Minibinder variants against histidinol-phosphate transaminase

A tryptophan on a surface helix is the most distinctive residue of this site on histidinol-phosphate transaminase from Actinomycetota. Two leucines extend its hydrophobic surface, with polar and charged residues around them. The binder is a helical miniprotein of 92 residues. All structures and outcomes here are computed, not measured.

Target sequence: MEARVARIAEERGRVAAALRDLPVDSWPSDANFILFRPRDRAADEVWGALLTHSVLIRNCADWDGLRGCLRVTIGTAEENDRFLHALKESL

Starting binder: SEEVRQEVIRILEDVVRSARRAAEKGLAPGLGGLLRQLKIVLRVLRAGKTPYAAIARLMQQYVDDFRDVDNPEVQALVRQLEAFRDFNRAAA

Co-folded model of the target and the binder:
């Protein structure tokens, strides 16, 4: 159990670091997900573009206080790499 | 195949119509968000993209979100979402 928690935290940090190099705002989290807001495209457009790459994340854009935000759940390293590759193509 | 994509689009158009009716009546929280996302999926399919497996996963999320809503029109919509999920799984 401790190894799984450490692996999630490690991957969360890696994904967070990668997001800092992209045109998004993101926020620190101790959870198994990261909230981010694209700066240059509408969240719905980014979400749809991710879907064309077969990457599905949570669209939080219409929540009070989370307007324009998307939420990615931290998965395996392979899943996170697929997300990051698709996101770079979708921004 | 193009024939499969057109059938997926046709089925989704029916789902969108049902979701719109339910959302306009305010039958459950979250139906507006559902409708908005279904319209995005429709636009993706009409543009020629066919992410069938991802669409099926999205439909499962909606089924889970609405399965316990005590309203027969919402449950009819859930059954349409399940059928659409299954069609996309088969197409993937």
């Amino acid at each position: 159990m401790e190894a799984r928690v450490a692996r999630i935290a490690e991957e969360r940090g890696r994904v967070a670091a990668a997001l800092r190099d992209l045109p998004v705002d993101s926020w620190p989290s101790d959870a198994n997900f990261i909230l981010f807001r694209p700066r240059d495209r509408a969240a719905d457009e980014v979400w749809g573009a991710l879907l064309t790459h077969s990457v599905l994340i949570r669209n939080c854009a219409d929540w009070d206080g989370l307007r324009g935000c998307l939420r990615v759940t931290i998965g395996t390293a392979e899943e996170n790499d697929r997300f990051l590759h698709a996101l770079k193509e979708s921004l | 195949s193009e024939e499969v994509r057109q059938e997926v689009i046709r089925i989704l158009e029916d789902v969108v119509r049902s979701a719109r009716r339910a959302a306009e009546k305010g039958l459950a929280p979250g139906l507006g968000g559902l409708l908005r996302q279904l319209k995005i999926v429709l636009r993706v399919l009409r543009a020629g993209k066919t992410p069938y497996a991802a669409i099926a996963r999205l439909m499962q999320q909606y089924v889970d979100d609405f399965r316990d809503v005590d309203n027969p029109e919402v449950q009819a919509l859930v059954r349409q979402l399940e059928a659409f999920r299954d069609f996309n799984r088969a197409a993937a």

In the starting model, the binder's second helix lays Gln37 and Ile40 against that tryptophan, Trp47, while its third helix brings Leu58 against target Trp47 and Leu56. Each mutant is made from, and compared with, the best design so far, called the working design.

Predicted affinity after mutating the binder's proline 51 and alanine 54 both to tyrosine turns out far lower. Pro51, in a loop, rests on target Leu51 and Ser54, and Ala54, on the third helix, also meets Ser54. The mutant cannot be placed reliably on the target, which suggests too little room for the rings.

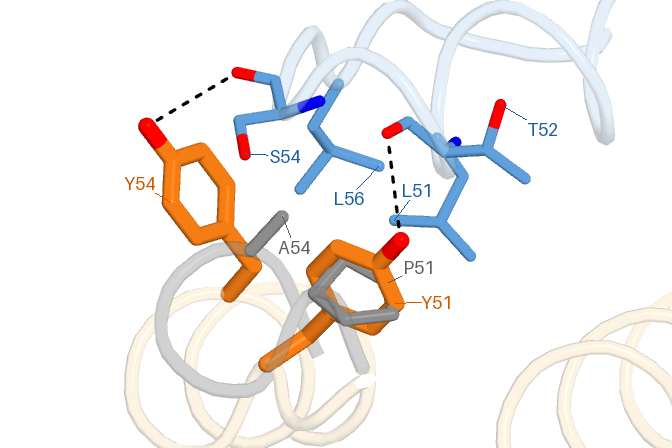
Proline 51 and alanine 54 to tyrosine, with old side chains gray, new ones orange, and target Leu51, Thr52, Ser54 and Leu56 blue. In every panel, a dashed line is a polar contact in that particular model; a bond that most other predictions lack is treated as absent in the text.

Proline 51 to tyrosine alone is flagged for a possible large loss of predicted affinity. Again no dependable binding position emerges, so this mutation is enough to disrupt the model. The loop may need proline's compact shape, its rigid backbone, or both.

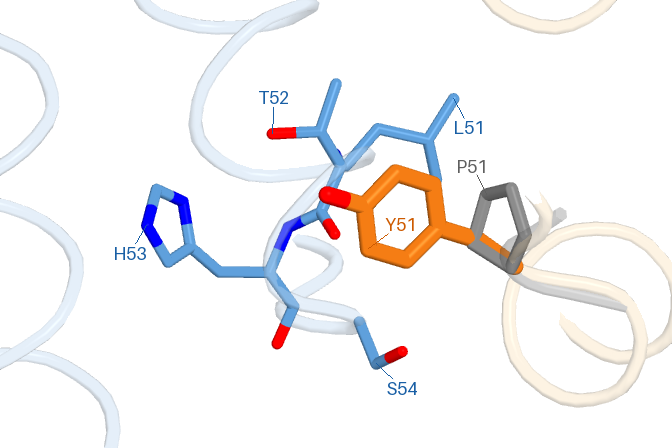
Proline 51 to tyrosine, laid onto the earlier design's pose near target Leu51, Thr52, His53 and Ser54.

After valine 4 to threonine, the binder is predicted to bind tighter. Neither side chain keeps a contact with the target from this first-helix position, so the contacts do not explain the gain. Thr4 enters the working design.

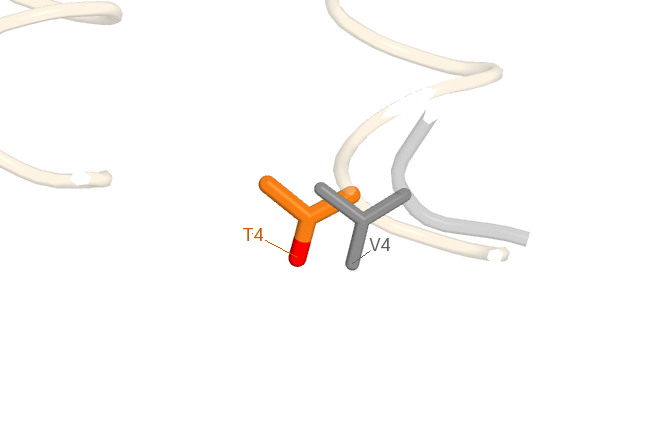
Valine 4 to threonine, with no target residue near enough to draw.

Relative to the working design, valine 44 to alanine with leucine 58 to glutamine is expected to bind far worse. Binder Val44 touches target Thr52, and Leu58 covers Trp47 and Leu56, whereas the mutant has no well-defined placement. Lost hydrophobic packing is a plausible cause, though the two mutations cannot be separated.

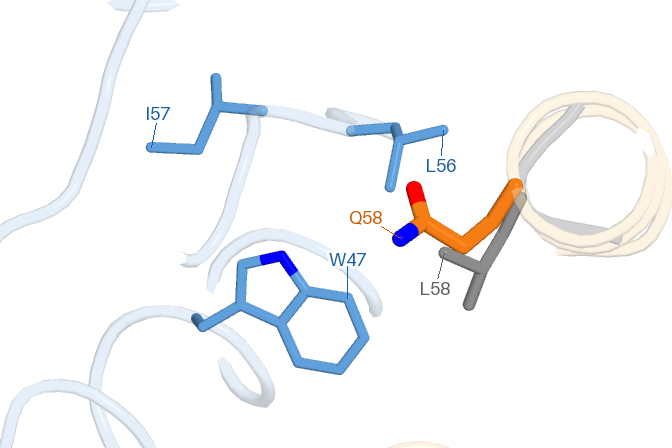
Leucine 58 to glutamine, laid onto the earlier design's pose beside target Trp47, Leu56 and Ile57.

Carrying isoleucine 40 to threonine, the binder is predicted to attach much less firmly. Isoleucine spans target Asp44 and Trp47, while the smaller, more polar threonine keeps only Trp47. Binder Arg57 also leaves target Leu56, and binder Asp65 loses its salt bridge to target Arg58, suggesting that poorer packing here unsettles the third helix too.

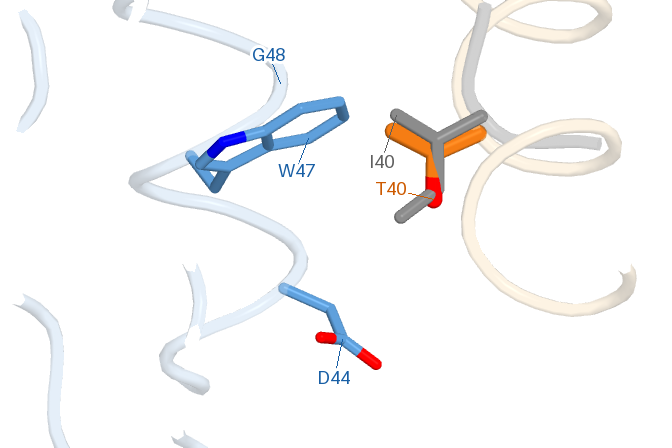
Isoleucine 40 to threonine beside target Asp44, Trp47 and Gly48.

Computed affinity following valine 44 to isoleucine and tyrosine 62 to lysine turns out higher. Where valine meets only target Thr52, isoleucine's extra carbon lets it reach Gly48 and Leu51 as well. Position 62, on the third helix, has no lasting target contact either way, while binder Gln61 now touches target Arg58. Fuller packing against the target helix is a likely contributor, but neither mutation is tested alone. Both are carried forward.

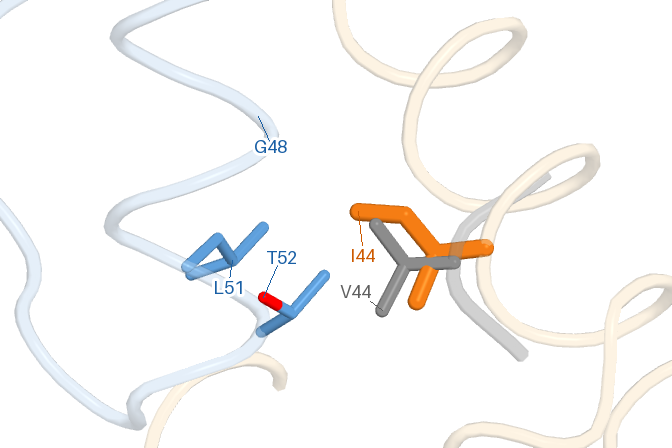
Valine 44 to isoleucine beside target Gly48, Leu51 and Thr52.

Arginine 36 to lysine registers as possibly neutral for predicted affinity. On the second helix, lysine keeps arginine's salt bridges to target Asp44 and Asp62, though it no longer lies snugly against Asp62. Either positive side chain seems to suit this acidic pair, and the working design keeps Arg36.

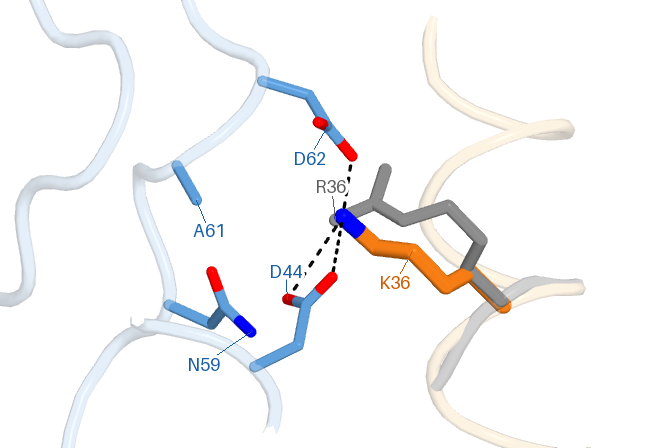
Arginine 36 to lysine among target Asp44, Asn59, Ala61 and Asp62.

After arginine 57 to phenylalanine, the modelled binder likely binds more loosely. In the working design, this third-helix arginine hydrogen bonds to the backbone of target Ser54 and leans on Leu56. Phenylalanine cannot make that bond and only grazes Leu56, so it may bring rigid bulk with little in return. It is not kept.

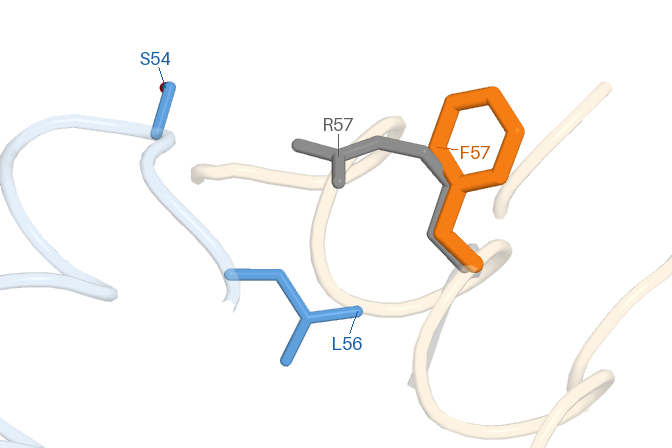
Arginine 57 to phenylalanine beside target Ser54 and Leu56.

Compared with the working design, arginine 20 to glutamine with glutamine 37 to lysine is predicted to bind worse. Position 20, on the first helix, has no regular target partner before or after. Lys37 retains target Trp47 and adds Asn59, so the contacts offer no clear reason for the decline. Both mutations are dropped.

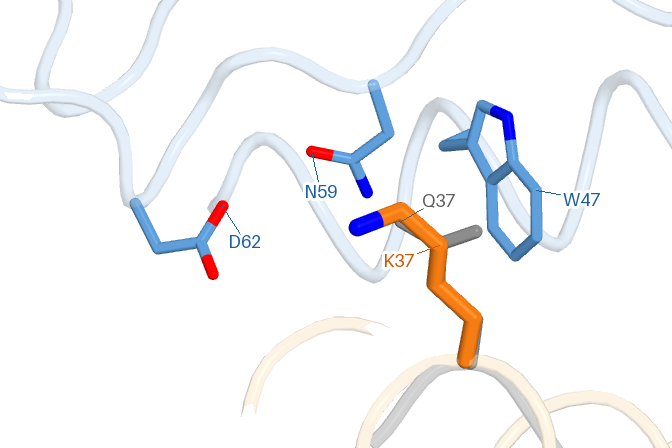
Glutamine 37 to lysine near target Trp47, Asn59 and Asp62.

With arginine 36 to tyrosine and isoleucine 40 to valine, the binder is expected to attach far less firmly. Tyrosine touches target Asp44 but forms neither salt bridge, and valine keeps Trp47 while losing Asp44. Farther along, binder Ile44 loses target Gly48 and Thr52, and binder Pro51 loses Leu51. The shorter side chain at 40 recalls the threonine mutant, although either mutation could contribute.

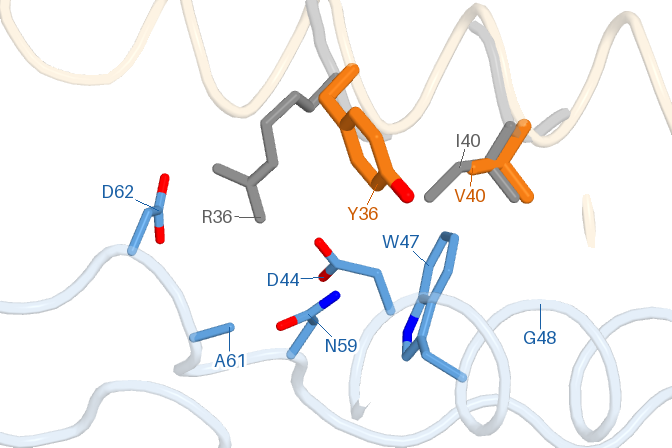
Arginine 36 to tyrosine and isoleucine 40 to valine near target Asp44, Trp47, Gly48 and Asp62.

Predicted affinity following isoleucine 40 to methionine comes out about unchanged. Methionine gives up target Asp44, holds Trp47 and reaches Glu45 and Gly48, while binder Arg43 gains a salt bridge to Glu45. Enough hydrophobic bulk at 40 therefore seems to matter more than touching Asp44 itself. Ile40 stays.

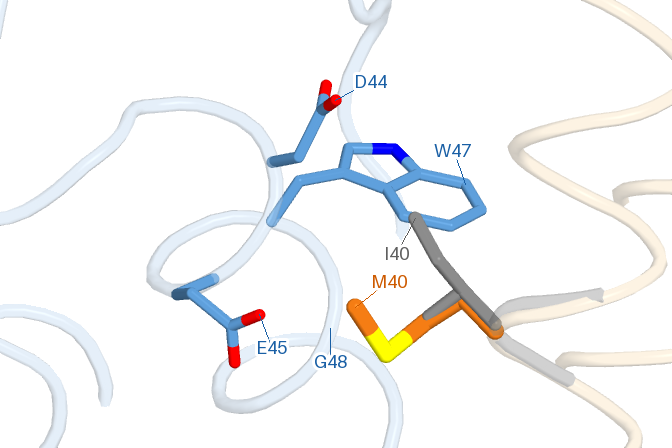
Isoleucine 40 to methionine beside target Asp44, Glu45, Trp47 and Gly48.

Glutamine 37 to threonine with valine 41 to tryptophan is flagged for a possible steep fall in computed affinity. Beforehand, Gln37 lies against target Trp47, and Val41, a helical turn away, just brushes Leu51. Afterwards the model finds no convincing complex. The large ring may hold the helices apart, but the loss of glutamine could also matter.

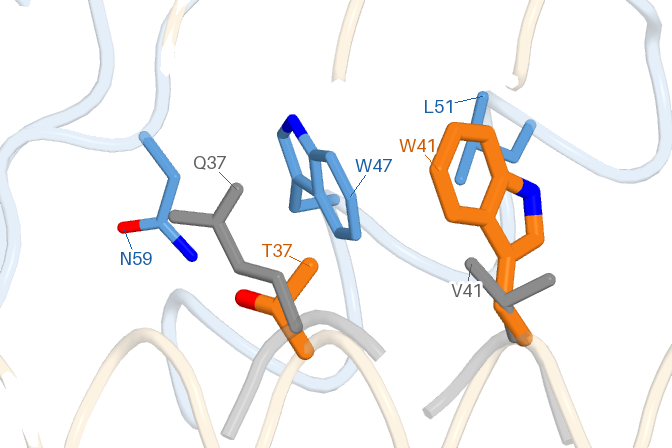
Glutamine 37 to threonine and valine 41 to tryptophan near target Trp47, Leu51 and Asn59.

After arginine 36 to asparagine and leucine 58 to tyrosine, the binder is predicted to bind much as before. Asparagine loses both salt bridges and scarcely reaches target Asp44, while tyrosine covers Trp47 and Leu56 as leucine does. Binder Gln37 gains target Asn59, and Val41 gains Trp47. Target Arg58 loses a hydrogen bond from binder Gln61 and now has the positive Lys62 nearby. The salt bridges may be dispensable, or new packing may offset their loss. Neither mutation is kept.

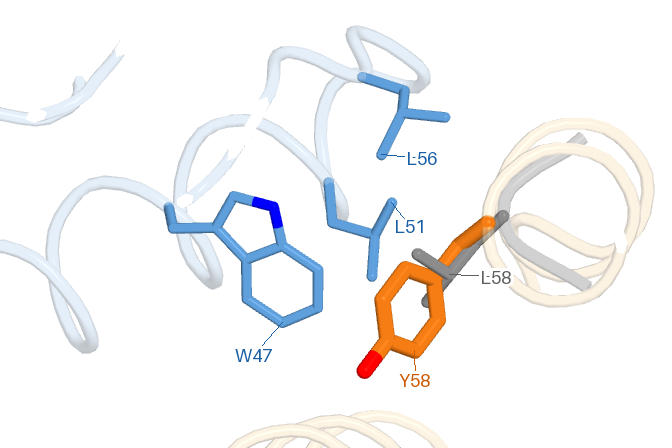
Leucine 58 to tyrosine beside target Trp47, Leu51 and Leu56.

Relative to the working design, arginine 17 to alanine with arginine 57 to glycine is expected to bind better. Position 17, on the first helix, holds no consistent target contact in either form. Gly57 loses the hydrogen bond to target Ser54 and most of the contact with Leu56. Binder Gln37 gains target Asn59, but Gln61 leaves target Arg58, and Lys62 comes close to that like charge. These contacts do not account for the gain, though they suggest that the phenylalanine mutant suffers from more than a missing hydrogen bond. Both mutations join the working design.

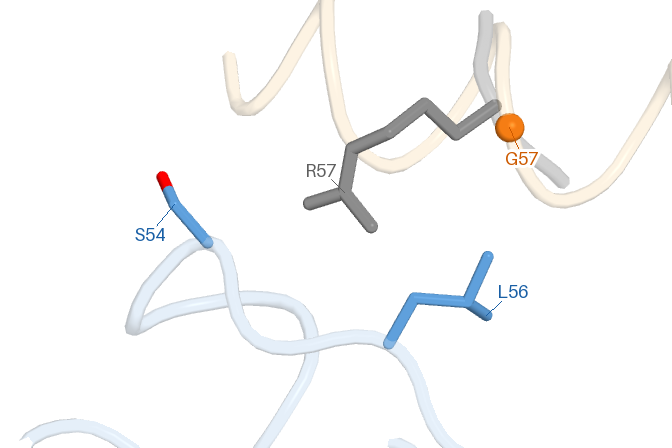
Arginine 57 to glycine beside target Ser54 and Leu56.

Carrying alanine 54 to phenylalanine, the binder is modelled as attaching much less firmly. The ring keeps alanine's contact with target Ser54 and adds Leu51. Despite that extra contact, it probably crowds a spot where a methyl group lets the third helix sit close.

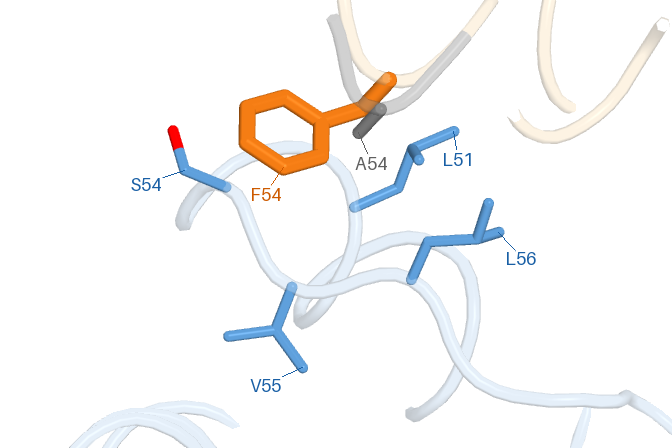
Alanine 54 to phenylalanine among target Leu51, Ser54, Val55 and Leu56.

Predicted affinity following isoleucine 44 to glutamate and glycine 57 to asparagine turns out lower. Glutamate keeps target Thr52 but loses Gly48 and Leu51, while asparagine, like glycine, only skims Leu56. New contacts from binder Arg43, Pro51 and Ala54 to target Glu45, Thr52 and Leu51, respectively, do not make up the difference. A charge on a largely nonpolar patch is the likelier cause, though it is not isolated.

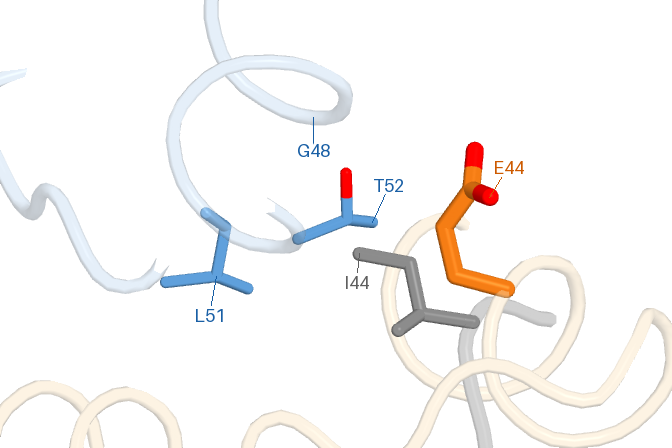
Isoleucine 44 to glutamate beside target Gly48, Leu51 and Thr52.

The best design overall carries valine 4 to threonine, arginine 17 to alanine, valine 44 to isoleucine, arginine 57 to glycine and tyrosine 62 to lysine. It is predicted to bind far better than the start, and its interface is modelled with confidence.

Final binder: SEETRQEVIRILEDVVASARRAAEKGLAPGLGGLLRQLKIVLRILRAGKTPYAAIAGLMQQKVDDFRDVDNPEVQALVRQLEAFRDFNRAAA

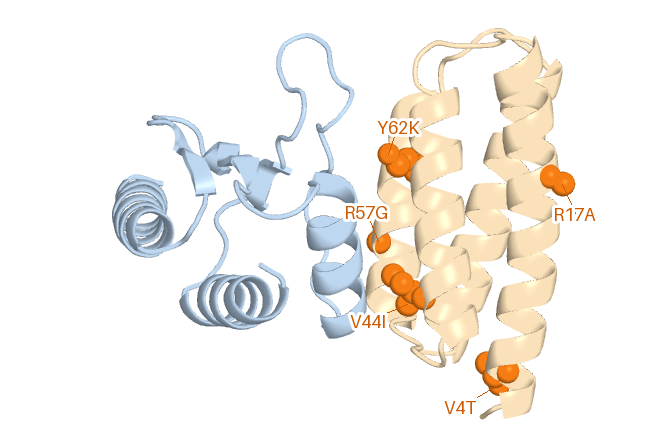
The final complex, with the target pale blue, the binder pale orange, and side chains that differ from the start as orange spheres.

The predictions favor a binder that covers target Trp47, Gly48, Leu51 and Leu56 with well-fitted hydrophobic side chains. That means isoleucine or methionine at binder position 40, isoleucine at 44 and leucine, or perhaps tyrosine, at 58, although the evidence at 44 and 58 comes from paired mutations. They also favor keeping Gln37 against the tryptophan, and the compact Pro51 and Ala54 against target Leu51 and Ser54. At the edges, arginine or lysine at 36 pairs with target Asp44 and Asp62 but may not be essential, and binder Asp65 pairs with target Arg58. Position 57 can do without a side chain.

The predictions disfavor aromatic rings at binder positions 51, 54 and 57, and a shorter side chain at 40. Less certainly, they argue against tryptophan at 41, alanine or glutamate at 44, and glutamine at 58.